# Substitutions in a nanobody modeled against a Flavobacteriaceae sorting domain

The starting design was a 114-residue nanobody (VHH) directed at a secretion system C-terminal sorting domain-containing protein from Flavobacteriaceae. All structures and changes in binding described here were computed, and none was measured.

Target sequence: MKKIYILFLMTFCLLVSAQEKVVNLPMQNSNIPQIADFKLYPNPVADRTVYITTKENKAKDIVVYNIFGEVVLKQRLIAKQLNISKLIPGMYLMQVTENKKTVTRKLVVK

Starting nanobody: QVQLVETGGGLVQPGGSLRLSCTASGFDFGNSIFTWYRQAPGKQRELVAVIFMGAGFTNYTDSVRGRFTISRDNTKNMVYLQMNSLKPEDTAVYYCNVRGNDSWGQGTQVTVSS

Computed backbone of the complex, before any changes:
Amino acid sequence: MKKIYILFLMTFCLLVSAQEKVVNLPMQNSNIPQIADFKLYPNPVADRTVYITTKENKAKDIVVYNIFGEVVLKQRLIAKQLNISKLIPGMYLMQVTENKKTVTRKLVVK
Amino acid sequence: QVQLVETGGGLVQPGGSLRLSCTASGFDFGNSIFTWYRQAPGKQRELVAVIFMGAGFTNYTDSVRGRFTISRDNTKNMVYLQMNSLKPEDTAVYYCNVRGNDSWGQGTQVTVSS
């Protein structure tokens, strides 16, 4: 009795779960606010320093994440130079917030 | 307040598929970092998949790479986990969460058994 019920539920779930692959690729497009003239260089970076510039060049809040979303660097940056000497080689995601606008970029450290 | 609701779990045979949904509210969705976790009985909660909403970047733990896909609906505050080719080892309670939030939802049970 219970196994028949379980098999029926599994079959019903498969049928109801119409496998319409709405592949919502997370392709972020022009609908997300952008920071004008954002530049992050060099990338890849081999040295201990990256430069972050924007059209406004105001103070920025920097958060760097590893590829699992853990914070590995957090700093408020007034200058253009960010010291990344604490980052081991690898790929990271950097979020930069300036004047309530946020951009996320891949950062490759050699 | 951040609110997280996981749905879509169930009982499925090995090789089957399920799609989990995470409804999230109470924060700025568009630049958030969402993570799916799972916890099997007697084990610690482990990361399964992550999405950086602002960059469209996704990553997975090795045991699910190629079988699971994390995604979002741009018109709804929803994050999904498509789970294909399910194995008994995938049996767990699945949770979603967002970076910076200390509270957890109830989770949704996934059971892979013949």

Residues are numbered sequentially along each chain, not by an antibody scheme. In the starting model, the nanobody sat against a largely nonpolar patch formed by the target's I67–F68–G69 loop and its strand residues Y65, M91 and L93. From CDR2, F52 lay against target Y65, I67, G69 and L93, and F57 against I67, M91 and L93. Binder L47 (framework) and V50 met target F68, while I33 (CDR1) met target Y65. Binder N59 touched target I67 and F68 and hydrogen-bonded to the I67 backbone, and R99 (CDR3) hydrogen-bonded to the backbone of target G69.

Each mutant was built on and compared with the best design so far, called the reference.

## 1. F57S

F57S was likely a major setback for binding. The phenylalanine had covered target I67, M91 and L93, and the mutant could not be placed on the target with confidence. A small, polar serine presumably left this hydrophobic surface uncovered.

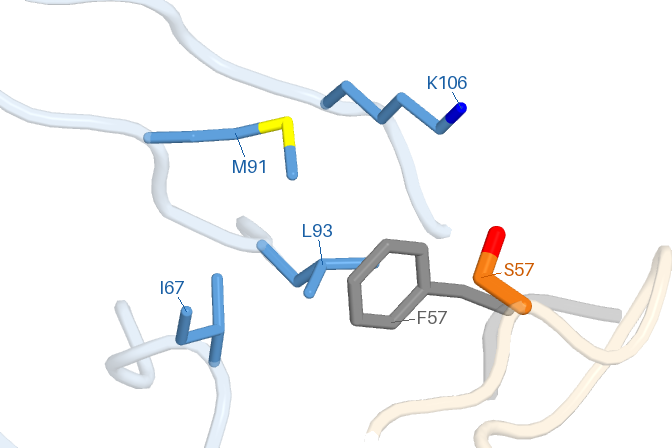
F57S laid onto the earlier pose near target I67, M91, L93 and K106, with the old side chain in gray, the new one in orange and target residues in blue. Here and below, any dashes link polar atoms that lie close in one sampled model; some don't hold up in repeat predictions, and the text doesn't count them.

## 2. A55D

When A55D was modeled, the complex was strongly destabilized. The alanine, in CDR2, had only grazed target Q28, and the mutant gave no reliable pose. So faint a contact hardly explained the loss, though a carboxylate may have been costly to bury near the target surface.

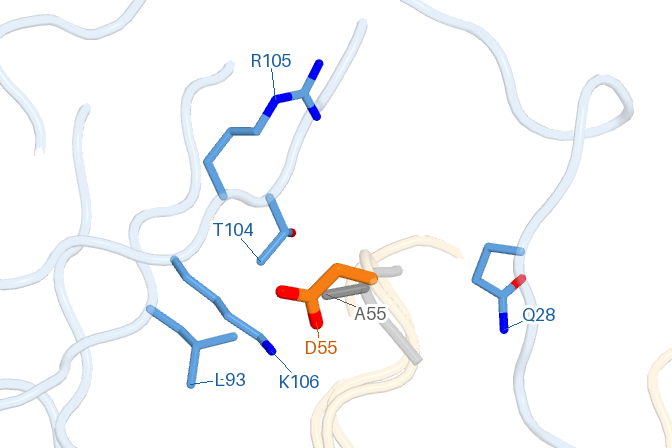
A55D laid onto the earlier pose, with target Q28, L93, T104, R105 and K106.

## 3. R99F

Swapping in R99F was predicted to leave the nanobody a much weaker binder. The arginine had rested against target G69 and hydrogen-bonded to its backbone, a bond that a phenyl ring cannot supply. That may be why no dependable binding mode emerged.

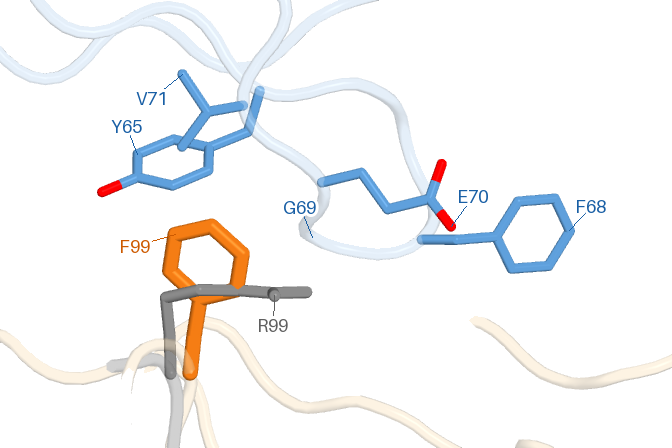
R99F laid onto the earlier pose beside target Y65, F68, G69 and E70.

## 4. A55V

For A55V, the predicted effect on binding was favorable. The pose shifted, and position 55 exchanged its glancing contact with target Q28 for packing against T104. A branched, uncharged side chain probably suited the threonine's methyl group, adding contact without the burial cost of aspartate. This mutant became the reference.

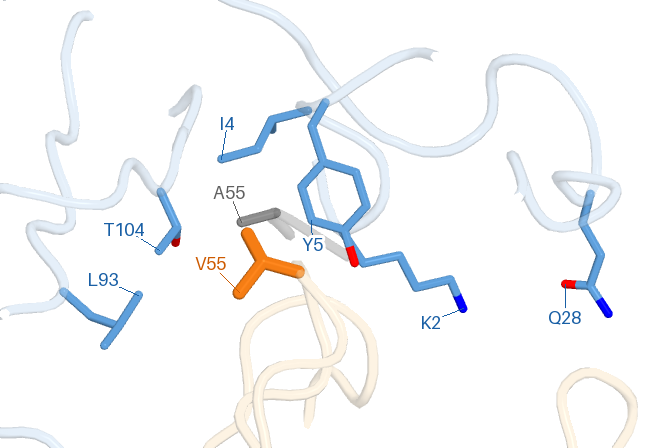
A55V with nearby target residues, including Q28, L93 and T104.

## 5. R99K

The computed effect of R99K on binding was neutral. Lysine kept the hydrogen bond to the backbone of target G69 but lost the contact that arginine made with Y65 in the reference. Taken with R99F, this suggested that a long, positively charged donor mattered more than the guanidinium group itself. R99 was retained.

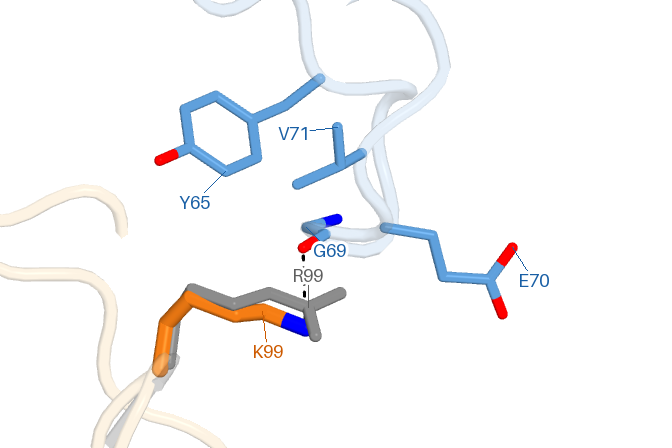
R99K beside target Y65, G69, E70 and V71.

## 6. F52K+G56N+F57W

Introducing F52K+G56N+F57W sharply decreased the predicted affinity, and no pose could be trusted. F52 had contacted target Y65, G69 and L93, F57 had contacted I67, M91 and L93, and G56 had no stable partner. A charge in the nonpolar patch or an oversized indole could each have been disruptive, but the three substitutions were not separated.

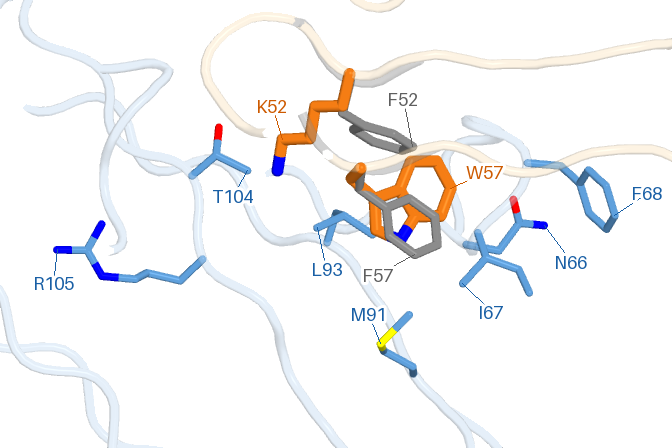
F52K and F57W laid onto the earlier pose, with target residues including I67, F68, M91 and L93.

## 7. G54K

G54K was likely a severe setback, and its placement on the target was uncertain. The glycine had made no lasting target contact, so lost contacts did not explain the result. CDR2 may have needed glycine's backbone freedom here, or lacked room for a long, charged side chain.

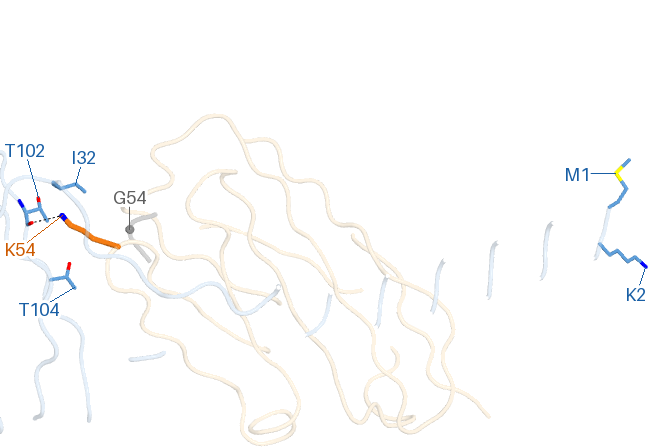
G54K with nearby target residues, including T102 and T104.

## 8. M53P

When M53P was modeled, the complex was stabilized. The methionine had no consistent partner, whereas the proline brushed target Q95 and T104 in a shifted pose, and binder V55 lost its packing against T104. These contacts hardly accounted for the gain, and proline may instead have stiffened CDR2 in a suitable shape. The mutant, carrying M53P+A55V, became the reference.

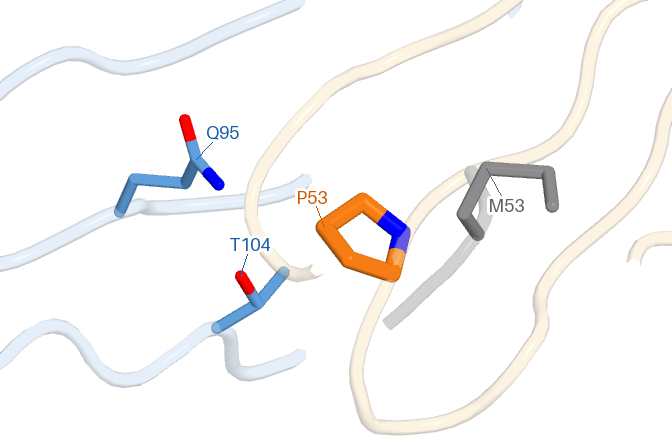
M53P beside target Q95 and T104.

## 9. N101G

Swapping in N101G was expected to leave the nanobody a weaker binder. Neither residue at this CDR3 position engaged the target steadily, so the contacts offered no explanation. Glycine might have loosened the loop that presents R99. N101 was kept.

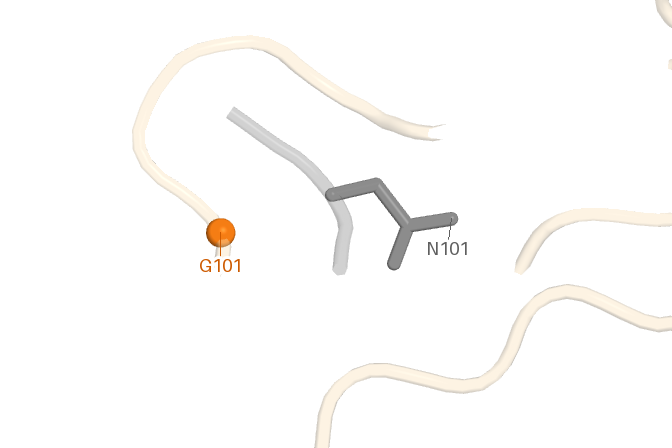
N101G, with no target residue close enough to be drawn.

## 10. N59Q

For N59Q, the predicted effect was highly unfavorable, with no credible pose. The asparagine had lain against target I67 and F68 while hydrogen-bonding to the I67 backbone. Glutamine carries the same amide one methylene farther out, which may have left a polar group poorly placed beside these hydrophobic residues.

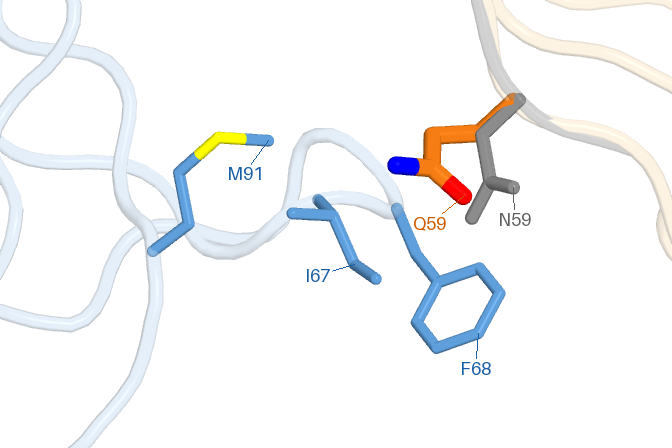
N59Q laid onto the earlier pose near target I67, F68 and M91.

## 11. G56D

The modeled effect of G56D on binding was neutral. The aspartate lightly touched target Q28, where glycine had no steady contact. Binder V55 regained target T104 and F57 reached K106, without a net benefit. Position 56 apparently lay peripheral enough to tolerate a charge, and the reference was unchanged.

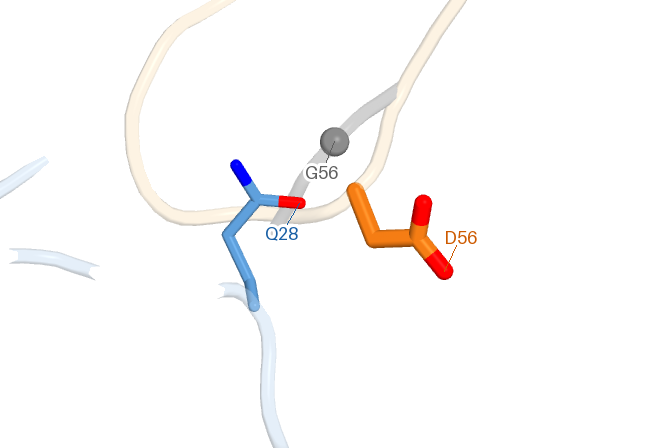
G56D beside target Q28.

## 12. I33V+F34M+G56D

Introducing I33V+F34M+G56D increased the predicted affinity. In CDR1, the smaller V33 preserved the contact with target Y65, and position 34 had no steady target contact before or after. D56 now grazed target K106. The pose shifted, the backbone of binder P53 gained a hydrogen bond to target T104, V55 met T104, and F57 met K106.

The last two contacts had also appeared with G56D alone, which was neutral. The gain therefore probably required one or both CDR1 substitutions, perhaps by letting CDR2 settle against the target strand. All three were carried into the new reference.

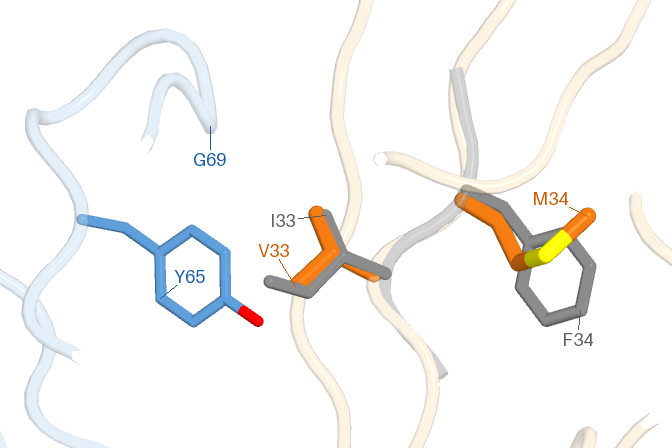
I33V and F34M near target Y65 and G69, with the old binder laid onto the new pose.

## 13. F57L

F57L was likely a large setback for binding. Phenylalanine had spanned target I67, M91, L93 and K106, of which leucine retained only M91. In the altered pose, binder F52 picked up target I67, but the hydrogen bond from P53 to target T104 disappeared. Hydrophobicity alone seemed insufficient without the ring's reach and flat face.

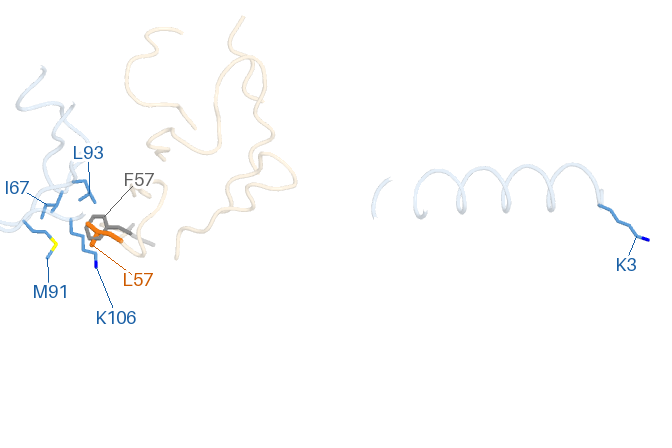
F57L with target residues including I67, M91, L93 and K106.

## 14. V55I+D56P+F57I

When V55I+D56P+F57I was modeled, the complex was destabilized. I55 contacted target L93, T104 and R105, where valine had contacted T104 and K106, and P56 lost the light touch on K106. I57 kept only L93 of the phenylalanine's partners, while binder F52 gained target I67 as the pose moved. Loss of the ring was a plausible cause, given F57S and F57L, but was not isolated. The mutant was discarded.

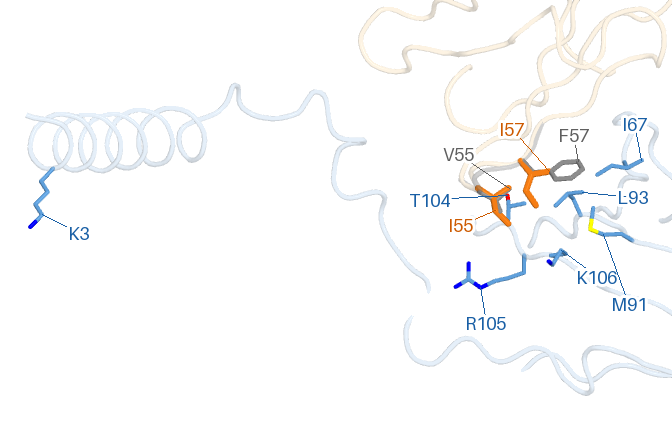
V55I and F57I with target residues including I67, M91, L93, T104, R105 and K106.

## 15. G30D

Swapping in G30D was predicted to leave the nanobody about as good a binder. Neither residue at this CDR1 position held a target contact, which probably explained the tolerance for a charge. The pose moved and binder N59 no longer lay against target I67, at no evident cost. G30 was retained.

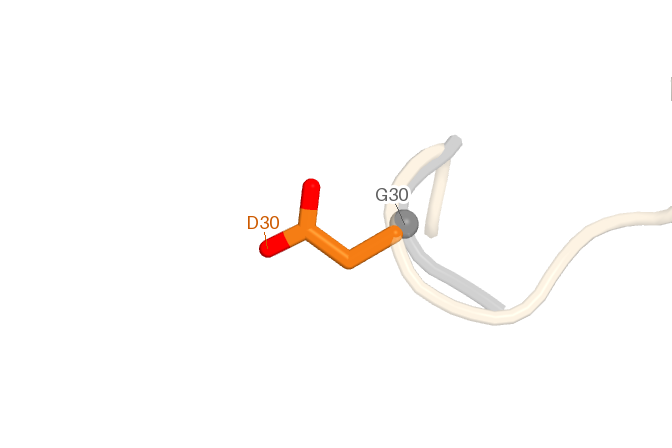
G30D, which had no target residue near enough to draw.

## 16. N59F

For N59F, essentially no effect on binding was predicted. The ring kept the contacts with target I67 and F68 but gave up the hydrogen bond to the I67 backbone. In the shifted pose, binder F52 gained target I67 and V55 gained L93, while F57 lost K106. Nonpolar contact may have offset the missing bond, so the N59Q result probably reflected more than loss of that bond. N59 was kept.

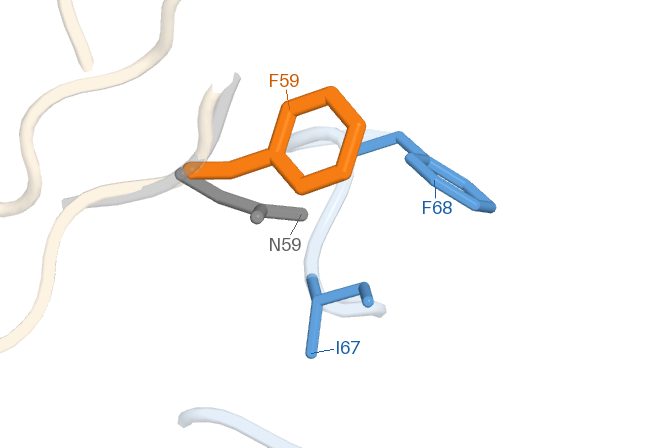
N59F against target I67 and F68.

## 17. F52L

The computed effect of F52L on binding was strongly negative. Leucine retained target L93 but no longer reached Y65 or G69. As the pose changed, binder V55 gained target L93, but V55 and F57 both lost K106, and P53 lost its hydrogen bond to T104. The ring seemed to bridge the target's loop and strands, positioning the rest of CDR2. The reference stood.

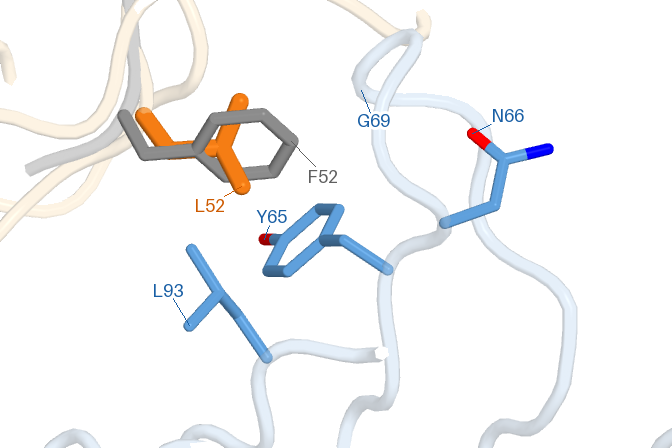
F52L near target Y65, N66, G69 and L93, with the old binder laid onto the new pose.

## Final design and the target's preferences

The best design overall was mutant 12, which carried I33V+F34M+M53P+A55V+G56D. It was predicted to bind far better than the starting design, and its interface was modeled with confidence.

Final nanobody: QVQLVETGGGLVQPGGSLRLSCTASGFDFGNSVMTWYRQAPGKQRELVAVIFPGVDFTNYTDSVRGRFTISRDNTKNMVYLQMNSLKPEDTAVYYCNVRGNDSWGQGTQVTVSS

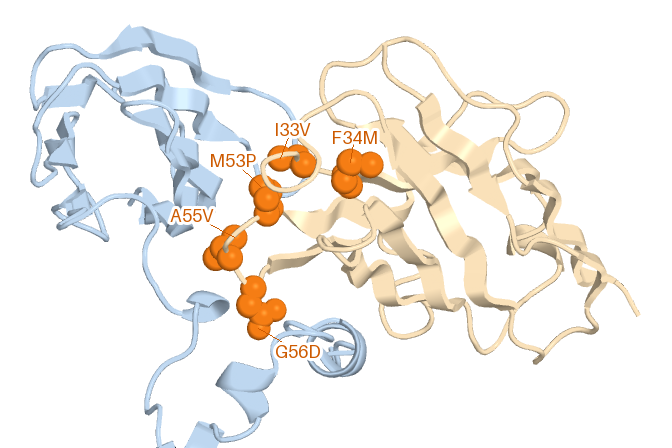
The final complex, with the target in pale blue, the binder in pale orange and the side chains that differ from the start as orange spheres.

The predictions favored phenylalanine at binder positions 52 and 57, the first against target Y65, G69 and L93 and the second across I67, M91, L93 and K106. Around them, binder V33 met target Y65, and L47 and V50 met F68, although the latter pair was never varied. Position 99 suited a long, basic hydrogen-bond donor, arginine or lysine, directed at the target loop's backbone; in the final model R99 bonded to both F68 and G69. Position 59 accepted asparagine or phenylalanine against target I67 and F68.

Toward target T104 and K106, the models favored a compact CDR2 tip of P53, G54 and V55, with the P53 backbone bonded to T104. Binder N31 extended this edge through a backbone hydrogen bond to target Q95 and contact with T102. V33 and M34 were favored only as part of a set with D56, and aspartate was tolerated at the peripheral positions 30 and 56.

The predictions argued against smaller or non-aromatic residues at binder positions 52 and 57, lysine at 54, aspartate at 55, glutamine at 59, phenylalanine at 99 and glycine at 101.